Designing an antibody Fv against a DUF427 domain-containing protein from Stappiaceae

Target, a Stappiaceae DUF427 domain-containing protein, or possibly one domain of it: MTATALQAFNDAIRNPGNPDHLMVIKDVPRRIRIYHGATLIADSTSALRVLEIGKSFYDPVFYLPEADLKTGLVPVDRSTHCPIKGDASYVAVDGTEIGWVYRTPIPMADRLTAHYAFWPAKVRVVEGE

Starting Fv, with the heavy chain (HC) and light chain (LC) each numbered sequentially: VH: EVQLVESGGGLIQPGGSLRLSCVVSGFNFKKYGMSWIRQAPGKGLEWVSVIIRDVLTLYADSVKGRFTISRDSSQNTLYLQMNSLRAEDTAVYYCARLVSLGNAWGQGTLVTVSS VL: DIQMTQSPSPLSASVGDRVTITCQASQDISGYLNWYQQKPGKAPKLLIHDATSLHAGVPSRFSGSGSGTDFTFTISSLQPEDIATYYCQQPLEYPLTFGGGTKVEIK

Co-folded model of the target and the binder:
């Protein structure tokens, strides 16, 4: 086990009801842009990257702050619950659900407040300038 | 090396106002929920308010409408504006970061509301 | 709102005794429970998070157990420096709520 691997888990947020379930939240030091088709959805230099481990490794997910949205997103009537994040609300553009937001996460996940994530099949992610 | 230092407490008459300050160092406090907790003399701990990412503020029912939490990120300072103070607001007021990985408390500042 | 009920409220014990404090939540909080120690004139200090996990630098005589609604905090062998008031606290939802506290005194 390398020092880098140990460091990645030093600040993990763990699910006390399921010790195999955890996440790590890191700042992304690069510009992240999110597109839906030709439309720029978000453009951020303050993105978070979440690595979540459960039954298997999930791909890292970018979370972008609400202030960096470039297109109006419409709430949809759908909510889900994550035991280590809280309740997610879902959002759409042009009638297509493209992502979700944690508006009132549980206190341990408060870094994700008002941050948006997007379905990989619905958006194109551009990292860097 | 995390430090939280409260100030602004003192003696005030009922109906008066005070603003508490908490100067934060050793971490980027805007990333986390920052709370005020109070403790009346000889009593237990009561959560008062939280501010998260300047987009969410929440208050205990006992202070809602009278107290306002805010912060100035350029000065690393958290505030609690307390209006319409009552005798039952008499307490030591702590600022705190209550999430598990970075749990930290200041030393407290005493607010006394008395004629 | 989630109400937290601690017992016993005051507690006297001798040095070396096993001390047990209980905390009940008004609804299921899974393992989201913290234990704090507050010495006279000082701010509270976190001892245990996630019901069972010791915070950094906390002596091993302190332990926590439980899940759901019923939680226990134990000092395996009470020391003179353990004179304090102990609080449970749920961090699952706002408003954050604390138990009423258990003042531990040495006979």
């Amino acid at each position: 086990m390398t020092a880098t691997a140990l460091q990645a888990f030093n600040d993990a947020i763990r699910n006390p009801g399921n010790p195999d379930h955890l996440m790590v939240i890191k700042d992304v030091p690069r510009r992240i842009r999110i597109y839906h088709g030709a439309t720029l959805i978000a453009d951020s230099t303050s993105a978070l990257r979440v690595l979540e481990i459960g039954k298997s490794f999930y791909d890292p997910v970018f979370y972008l702050p609400e202030a960096d949205l470039k297109t109006g997103l419409v709430p949809v009537d759908r909510s889900t619950h994550c035991p280590i994040k809280g309740d997610a609300s879902y959002v759409a553009v042009d009638g297509t659900e493209i992502g979700w937001v944690y508006r009132t996460p549980i206190p341990m996940a408060d870094r994700l407040t008002a941050h948006y994530a997007f379905w990989p099949a619905k958006v194109r992610v551009v990292e860097g300038e | 090396e995390v430090q939280l230092v409260e100030s602004g407490g003192g003696l005030i008459q009922p109906g008066g106002s005070l603003r508490l300050s908490c100067v934060v160092s050793g971490f980027n406090f805007k990333k986390y929920g920052m709370s005020w907790i109070r403790q009346a003399p000889g009593k237990g701990l009561e959560w008062v308010s939280v501010i998260i990412r300047d987009v969410l503020t929440l208050y205990a029912d006992s202070v809602k409408g009278r107290f306002t939490i805010s912060r100035d990120s350029s000065q690393n300072t958290l505030y609690l504006q307390m209006n319409s103070l009552r005798a039952e607001d008499t307490a030591v007021y702590y600022c705190a970061r209550l999430v598990s990985l970075g749990n930290a408390w200041g030393q407290g500042t005493l607010v006394t509301v008395s004629s | 709102d989630i109400q937290m009920t601690q017992s016993p409220s005051p507690l006297s014990a001798s040095v070396g005794d096993r001390v047990t404090i209980t905390c009940q939540a008004s609804q299921d909080i899974s393992g989201y429970l913290n234990w704090y120690q507050q010495k006279p004139g000082k701010a509270p200090k976190l001892l245990i998070h996630d019901a069972t996990s010791l915070h950094a630098g906390v002596p091993s005589r302190f332990s926590g157990s439980g899940s759901g609604t019923d939680f226990t905090f134990t000092i395996s062998s009470l020391q003179p420096e353990d004179i304090a008031t102990y609080y449970c606290q749920q961090p699952l939802e706002y408003p954050l709520t604390f138990g009423g506290g258990t003042k531990v005194e040495i006979k």

Every structure and effect described here comes from a computer prediction of the complex, with nothing measured in the lab.

Design 1 makes the replacement HC L56I in CDR-H2, and its predicted affinity is lower than that of the start, which remains the running best. HC Leu56 rests against target Thr104 and Thr113. With isoleucine, the complex cannot be modelled reliably, so its contacts are unknown. The two side chains are the same size, which suggests that branching next to the backbone fits poorly here.

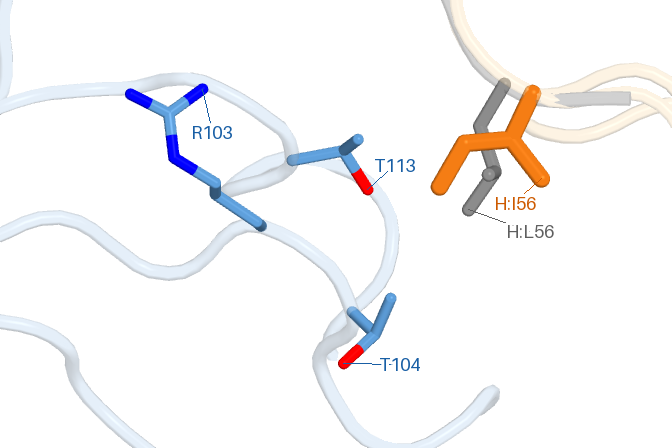
HC L56I near target Arg103, Thr104 and Thr113, with the old side chain in gray, the new one in orange and target residues in blue. These views use one predicted model apiece and draw its polar contacts as dashes; some don't hold up in repeat predictions, and the text doesn't count them.

Design 2 combines HC I52D in CDR-H2 with LC Y32E in CDR-L1. Computed binding goes down sharply. HC Ile52 lies against target Asp110 and Thr113, while LC Tyr32 touches target Pro16, Ile106 and Met108 and hydrogen-bonds to the Pro83 backbone. The variant has no dependable placement. One new carboxylate may be repelled by target Asp110, and the other may suit its nonpolar surroundings poorly, but their effects cannot be separated.

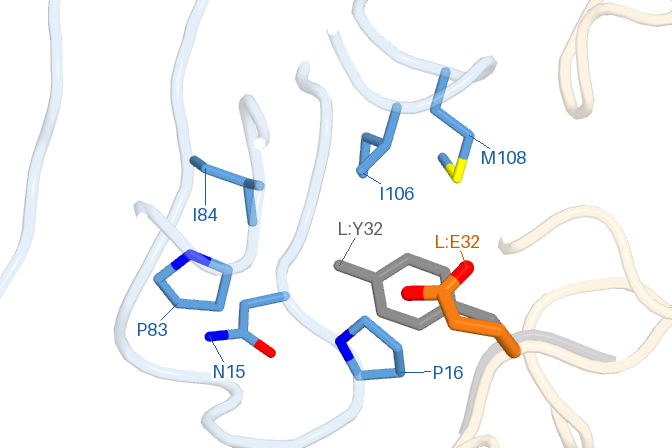
LC Y32E, overlaid on the earlier design's pose, with target Pro16, Pro83, Ile106 and Met108.

Design 3, HC L56Y, is expected to be a much weaker binder than the running best. The prediction leaves its position on the target uncertain. A plausible reading is that the space beside target Thr104 and Thr113 accommodates leucine but not a longer, rigid aromatic side chain.

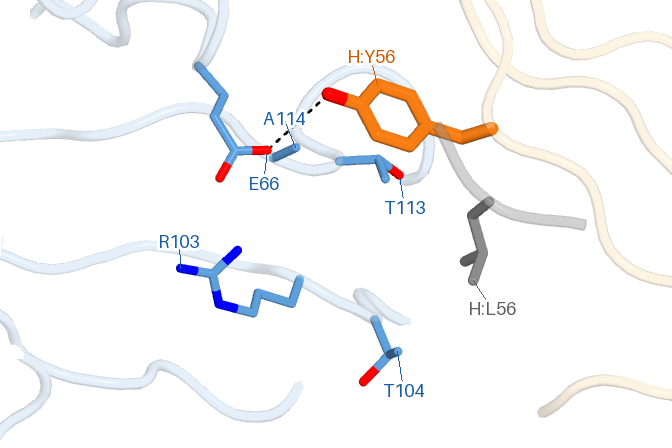
HC L56Y with target Arg103, Thr104, Thr113 and Ala114.

Design 4 carries LC Y32F and leaves predicted affinity about the same. Phenylalanine keeps the ring's contacts with target Pro16, Ile106 and Met108, but has no hydroxyl to bond to the Pro83 backbone. The ring therefore seems to matter more than that hydrogen bond. The running best keeps tyrosine.

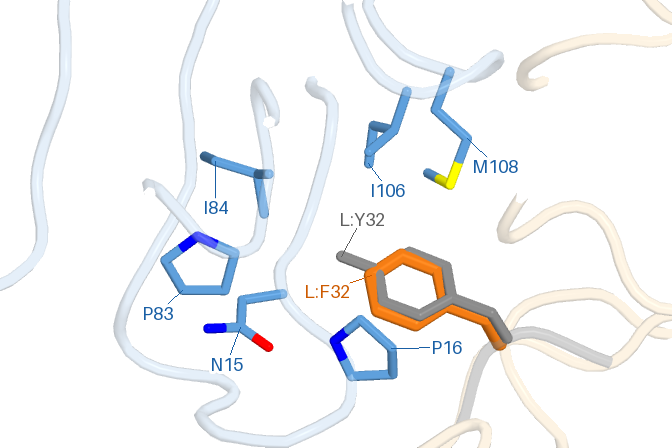
LC Y32F among target Pro16, Pro83, Ile106 and Met108.

With LC G31H in CDR-L1, design 5 has far lower predicted affinity. LC Gly31 only grazes target Pro16, and the histidine variant gives no trustworthy pose to inspect. There may be little room for a side chain, or the loop may need a backbone shape that glycine adopts most easily.

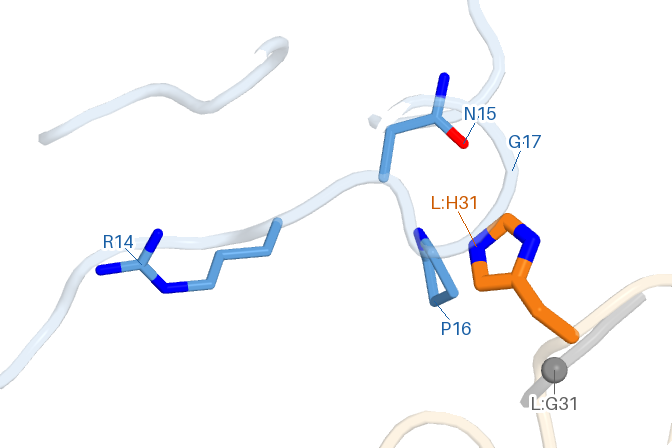
LC G31H beside target Arg14, Asn15, Pro16 and Gly17.

Design 6 introduces LC Y94W in CDR-L3, and computed binding goes up. Like tyrosine, tryptophan sits against target Pro107, and it adds a hydrogen bond to the backbone of target Pro105. Aromatic faces pair well with proline rings, so the broader indole may cover this spot better. Although LC Tyr32 loses touch with target Ile106, this design becomes the running best.

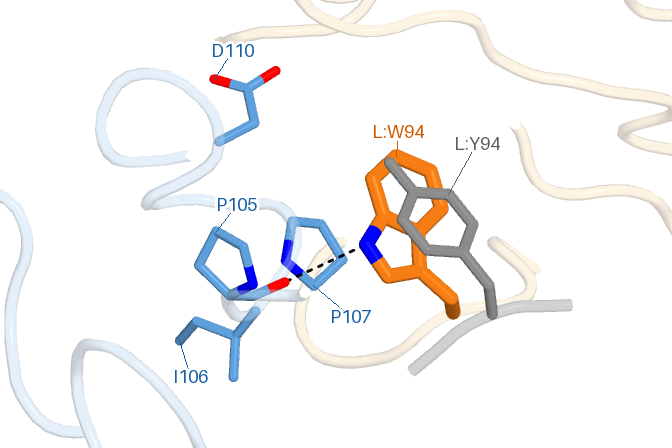
LC Y94W with target Pro105, Ile106, Pro107 and Asp110.

Design 7 applies HC L56I to the running best, now carrying LC Trp94. Predicted affinity is much lower. Where leucine meets target Thr104 and Thr113, isoleucine again yields no reliable complex. A loss in both backgrounds supports the idea that this position is sensitive to side-chain shape.

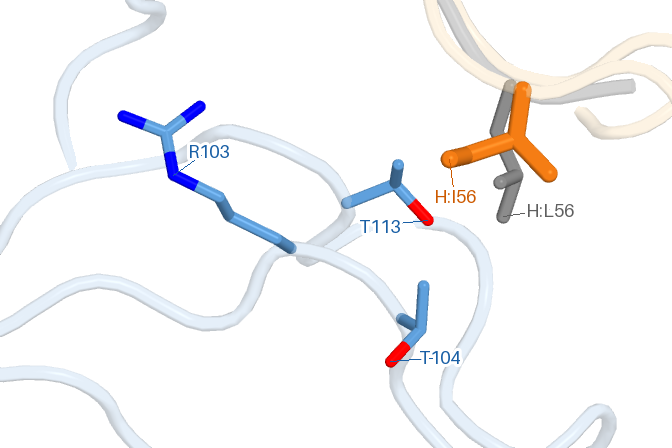
HC L56I next to target Arg103, Thr104 and Thr113.

In design 8 the replacement is LC W94R, and computed binding falls steeply. It removes the indole that covers target Pro107 and bonds to the Pro105 backbone, and no clear bound arrangement emerges. A flexible, charged side chain is probably a poor substitute for a flat ring against proline.

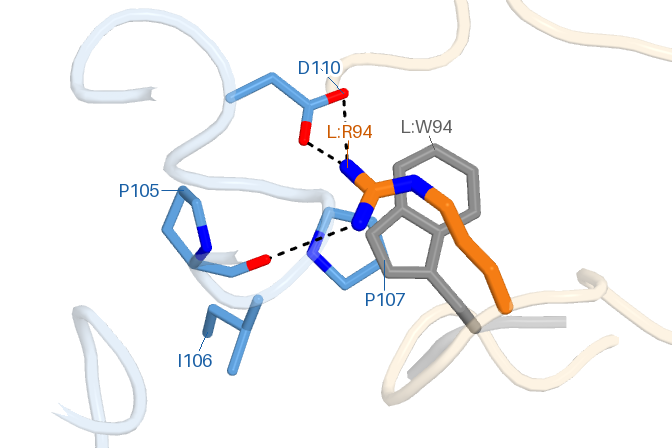
LC W94R near target Pro105, Ile106, Pro107 and Asp110.

Design 9 makes LC Y32W and is expected to be a stronger binder. In the running best, LC Tyr32 touches target Pro16 and Met108 and hydrogen-bonds to the Arg14 backbone. Tryptophan gives up that bond, keeps both contacts and also reaches target Ile84 and Ile106, apparently filling the hydrophobic patch more fully. Elsewhere, HC Val99 meets target Met108 and LC Ser30 bonds to the target Gly17 backbone, while LC Trp94 loses its bond to target Pro105. The running best now carries both LC tryptophans.

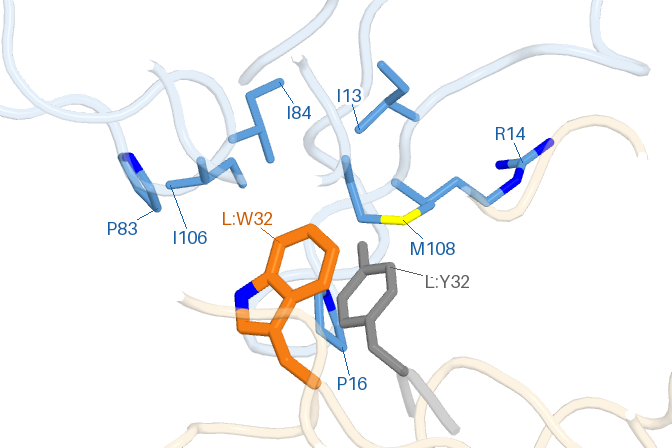
LC Y32W with target Arg14, Pro16, Ile84, Ile106 and Met108.

Design 10 has HC Y32F in CDR-H1, and computed binding is essentially unchanged. Either ring lies against target Arg111, so the hydroxyl appears to add little. The replacement is not carried forward.

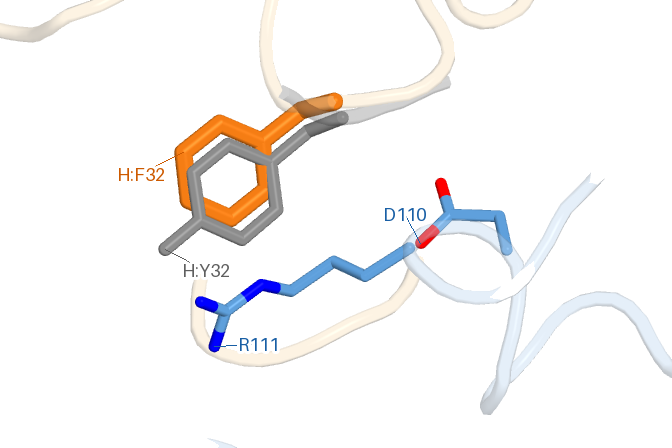
HC Y32F beside target Asp110 and Arg111.

For design 11, HC S100T in CDR-H3, predicted affinity is far lower. Threonine keeps serine's contact with target Met108 and adds Pro107. HC Leu58 also reaches target Thr104, HC Val99 reaches target Asp110, and LC Trp94 regains its hydrogen bond. However, CDR-H1 loses the salt bridge from HC Lys31 to target Asp27, the contact of HC Tyr32 with target Arg111, and the bond from the HC Gly33 backbone to target Asp110. The extra methyl group may shift the binder at the expense of these interactions.

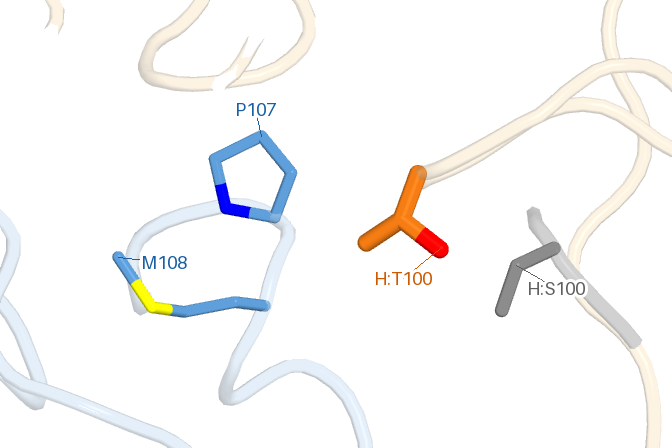
HC S100T with target Pro107 and Met108, the earlier binder overlaid on the new pose.

Design 12 pairs HC Y32K with HC S100D and is expected to be a weaker binder. Lysine puts a positive charge near target Arg111, where a ring previously lay, and aspartate only brushes target Met108, which serine contacts more closely. Charge repulsion and looser packing could both contribute, and neither replacement is tested alone.

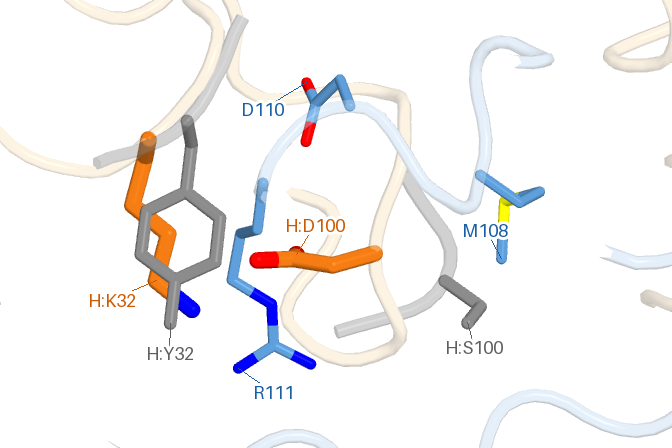
HC Y32K and HC S100D with target Met108, Asp110 and Arg111.

Design 13 pairs HC Y32W with HC V99N in CDR-H3, and predicted affinity is higher. Tryptophan maintains the contact with target Arg111. Asparagine touches target Met108, as valine does, and its amide adds hydrogen bonds to the Met108 backbone and to target Asp110. HC Leu101 gains contacts with target Ala12, Ile13 and Met108, and the charge of HC Arg53 is no longer close to that of target Arg111, though LC Pro91 loses target Met108. The new hydrogen bonds are an attractive explanation, but the credit belongs to the pair. Both replacements enter the running best.

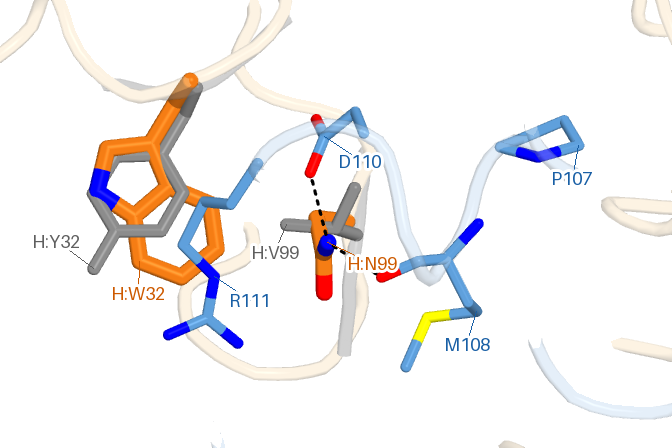
HC V99N and HC Y32W with target Pro107, Met108, Asp110 and Arg111.

Design 14 introduces HC R53N in CDR-H2, with little change in computed binding. Arginine bonds to the backbone of target Arg111 and leans on His115, whereas asparagine bonds to the backbone of target Thr113. HC Lys31 also gains a bond to the target Ser46 backbone, and HC Val55 meets target Ala114. These exchanges seem to balance, and the running best retains arginine.

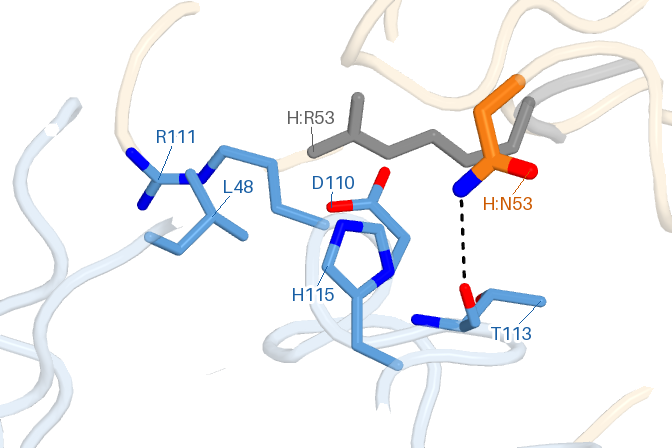
HC R53N among target Leu48, Arg111, Thr113 and His115.

Design 15 combines HC N99I and LC W32V, and predicted affinity is much lower. Isoleucine touches target Pro107 and Asp110 but cannot form asparagine's side-chain hydrogen bonds. Valine keeps target Pro16 and Met108 but falls short of Ile84 and Ile106. In addition, HC Trp32 loses target Arg111, HC Gly33 its bond to target Asp110, and HC Leu101 target Ala12. A new contact from LC Ser30 to target Pro16 and the restored LC Trp94 hydrogen bond do not compensate. Either replacement, or both, could be responsible.

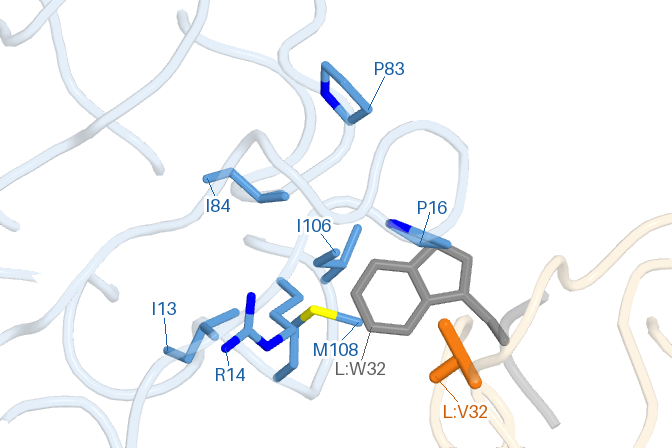
LC W32V with target Pro16, Ile84, Ile106 and Met108.

With LC G31D, design 16 is expected to be a far weaker binder. Aspartate makes fuller contact with target Pro16 than glycine does, LC Ser30 joins it there, and LC Trp94 bonds to target Pro105 again. Meanwhile, LC Trp32 loses target Ile84 and HC Leu101 loses target Ala12. These small changes do not fully explain so large a drop. Taken with the histidine result, it suggests that a side chain here disturbs how the loop sits.

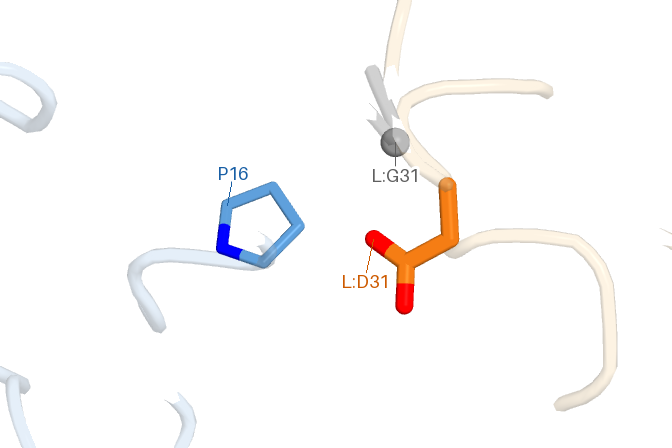
LC G31D beside target Pro16.

Design 17 makes HC L101V in CDR-H3 together with LC W32Y. Computed binding goes down by a wide margin. Leucine spans target Asp11, Ala12, Ile13 and Met108, while the shorter valine makes no consistent contact. Tyrosine keeps target Met108 and both touches Arg14 and bonds to its backbone, but gives up Pro16, Ile84 and Ile106. HC Gly33 loses its bond to target Asp110 and HC Asn99 its packing against target Met108, although HC Val55 meets target Ala114 and the LC Trp94 bond returns. Reduced hydrophobic coverage is a likely cause, with each replacement's share unknown.

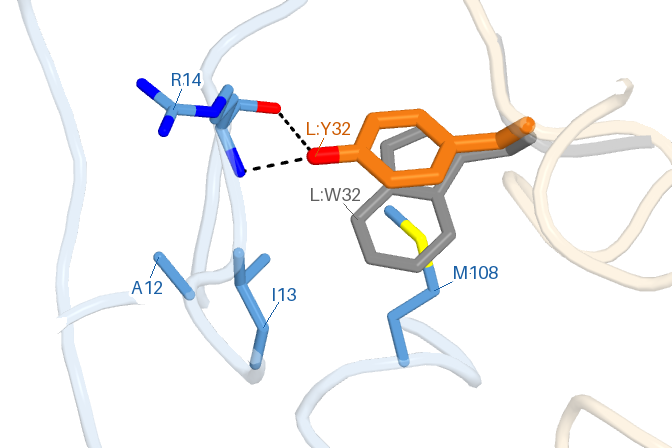
LC W32Y with target Ala12, Ile13, Arg14 and Met108, the earlier binder overlaid on the new pose.

The best design overall is design 13, which carries HC Y32W, HC V99N, LC Y32W and LC Y94W. Its predicted affinity is far higher than that of the start, and its interface is modelled with confidence.

Final sequence: VH: EVQLVESGGGLIQPGGSLRLSCVVSGFNFKKWGMSWIRQAPGKGLEWVSVIIRDVLTLYADSVKGRFTISRDSSQNTLYLQMNSLRAEDTAVYYCARLNSLGNAWGQGTLVTVSS VL: DIQMTQSPSPLSASVGDRVTITCQASQDISGWLNWYQQKPGKAPKLLIHDATSLHAGVPSRFSGSGSGTDFTFTISSLQPEDIATYYCQQPLEWPLTFGGGTKVEIK

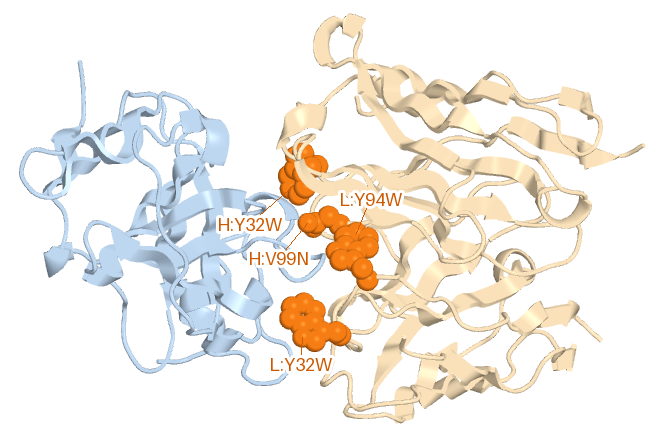
The whole final complex, with the target in pale blue, the binder in pale orange and the side chains that differ from the start as orange spheres.

Against this target, the predictions favor broad aromatic side chains on its nonpolar loop surfaces. Tryptophan at LC 32 covers target Pro16, Ile84, Ile106 and Met108, and tryptophan at LC 94 joins LC Leu96 on target Pro107. The hydrogen bond from LC Trp94 appears dispensable, since it is absent from the best design and present in several with lower predicted affinity. Aliphatic side chains supply further packing: HC Ile52 on target Asp110 and Thr113, HC Leu56 on target Thr104 and Thr113, and HC Leu101 on target Asp11 to Ile13 and Met108.

Around target Asp110 and Arg111, the predictions favor hydrogen-bonding asparagine at HC 99 together with an aromatic ring at HC 32, tryptophan in the best pairing. They also favor preserving the bond from the HC Gly33 backbone to target Asp110 and the salt bridge from HC Lys31 to target Asp27, whose loss accompanies large drops in computed binding. HC 53 accepts either arginine or asparagine.

The predictions argue against replacing LC Gly31 or HC Leu56, putting charged residues in place of the interface aromatics, and combinations that shrink LC Trp32. They also disfavor branching next to the backbone at HC 56 and HC 100, where seemingly conservative replacements lower predicted affinity.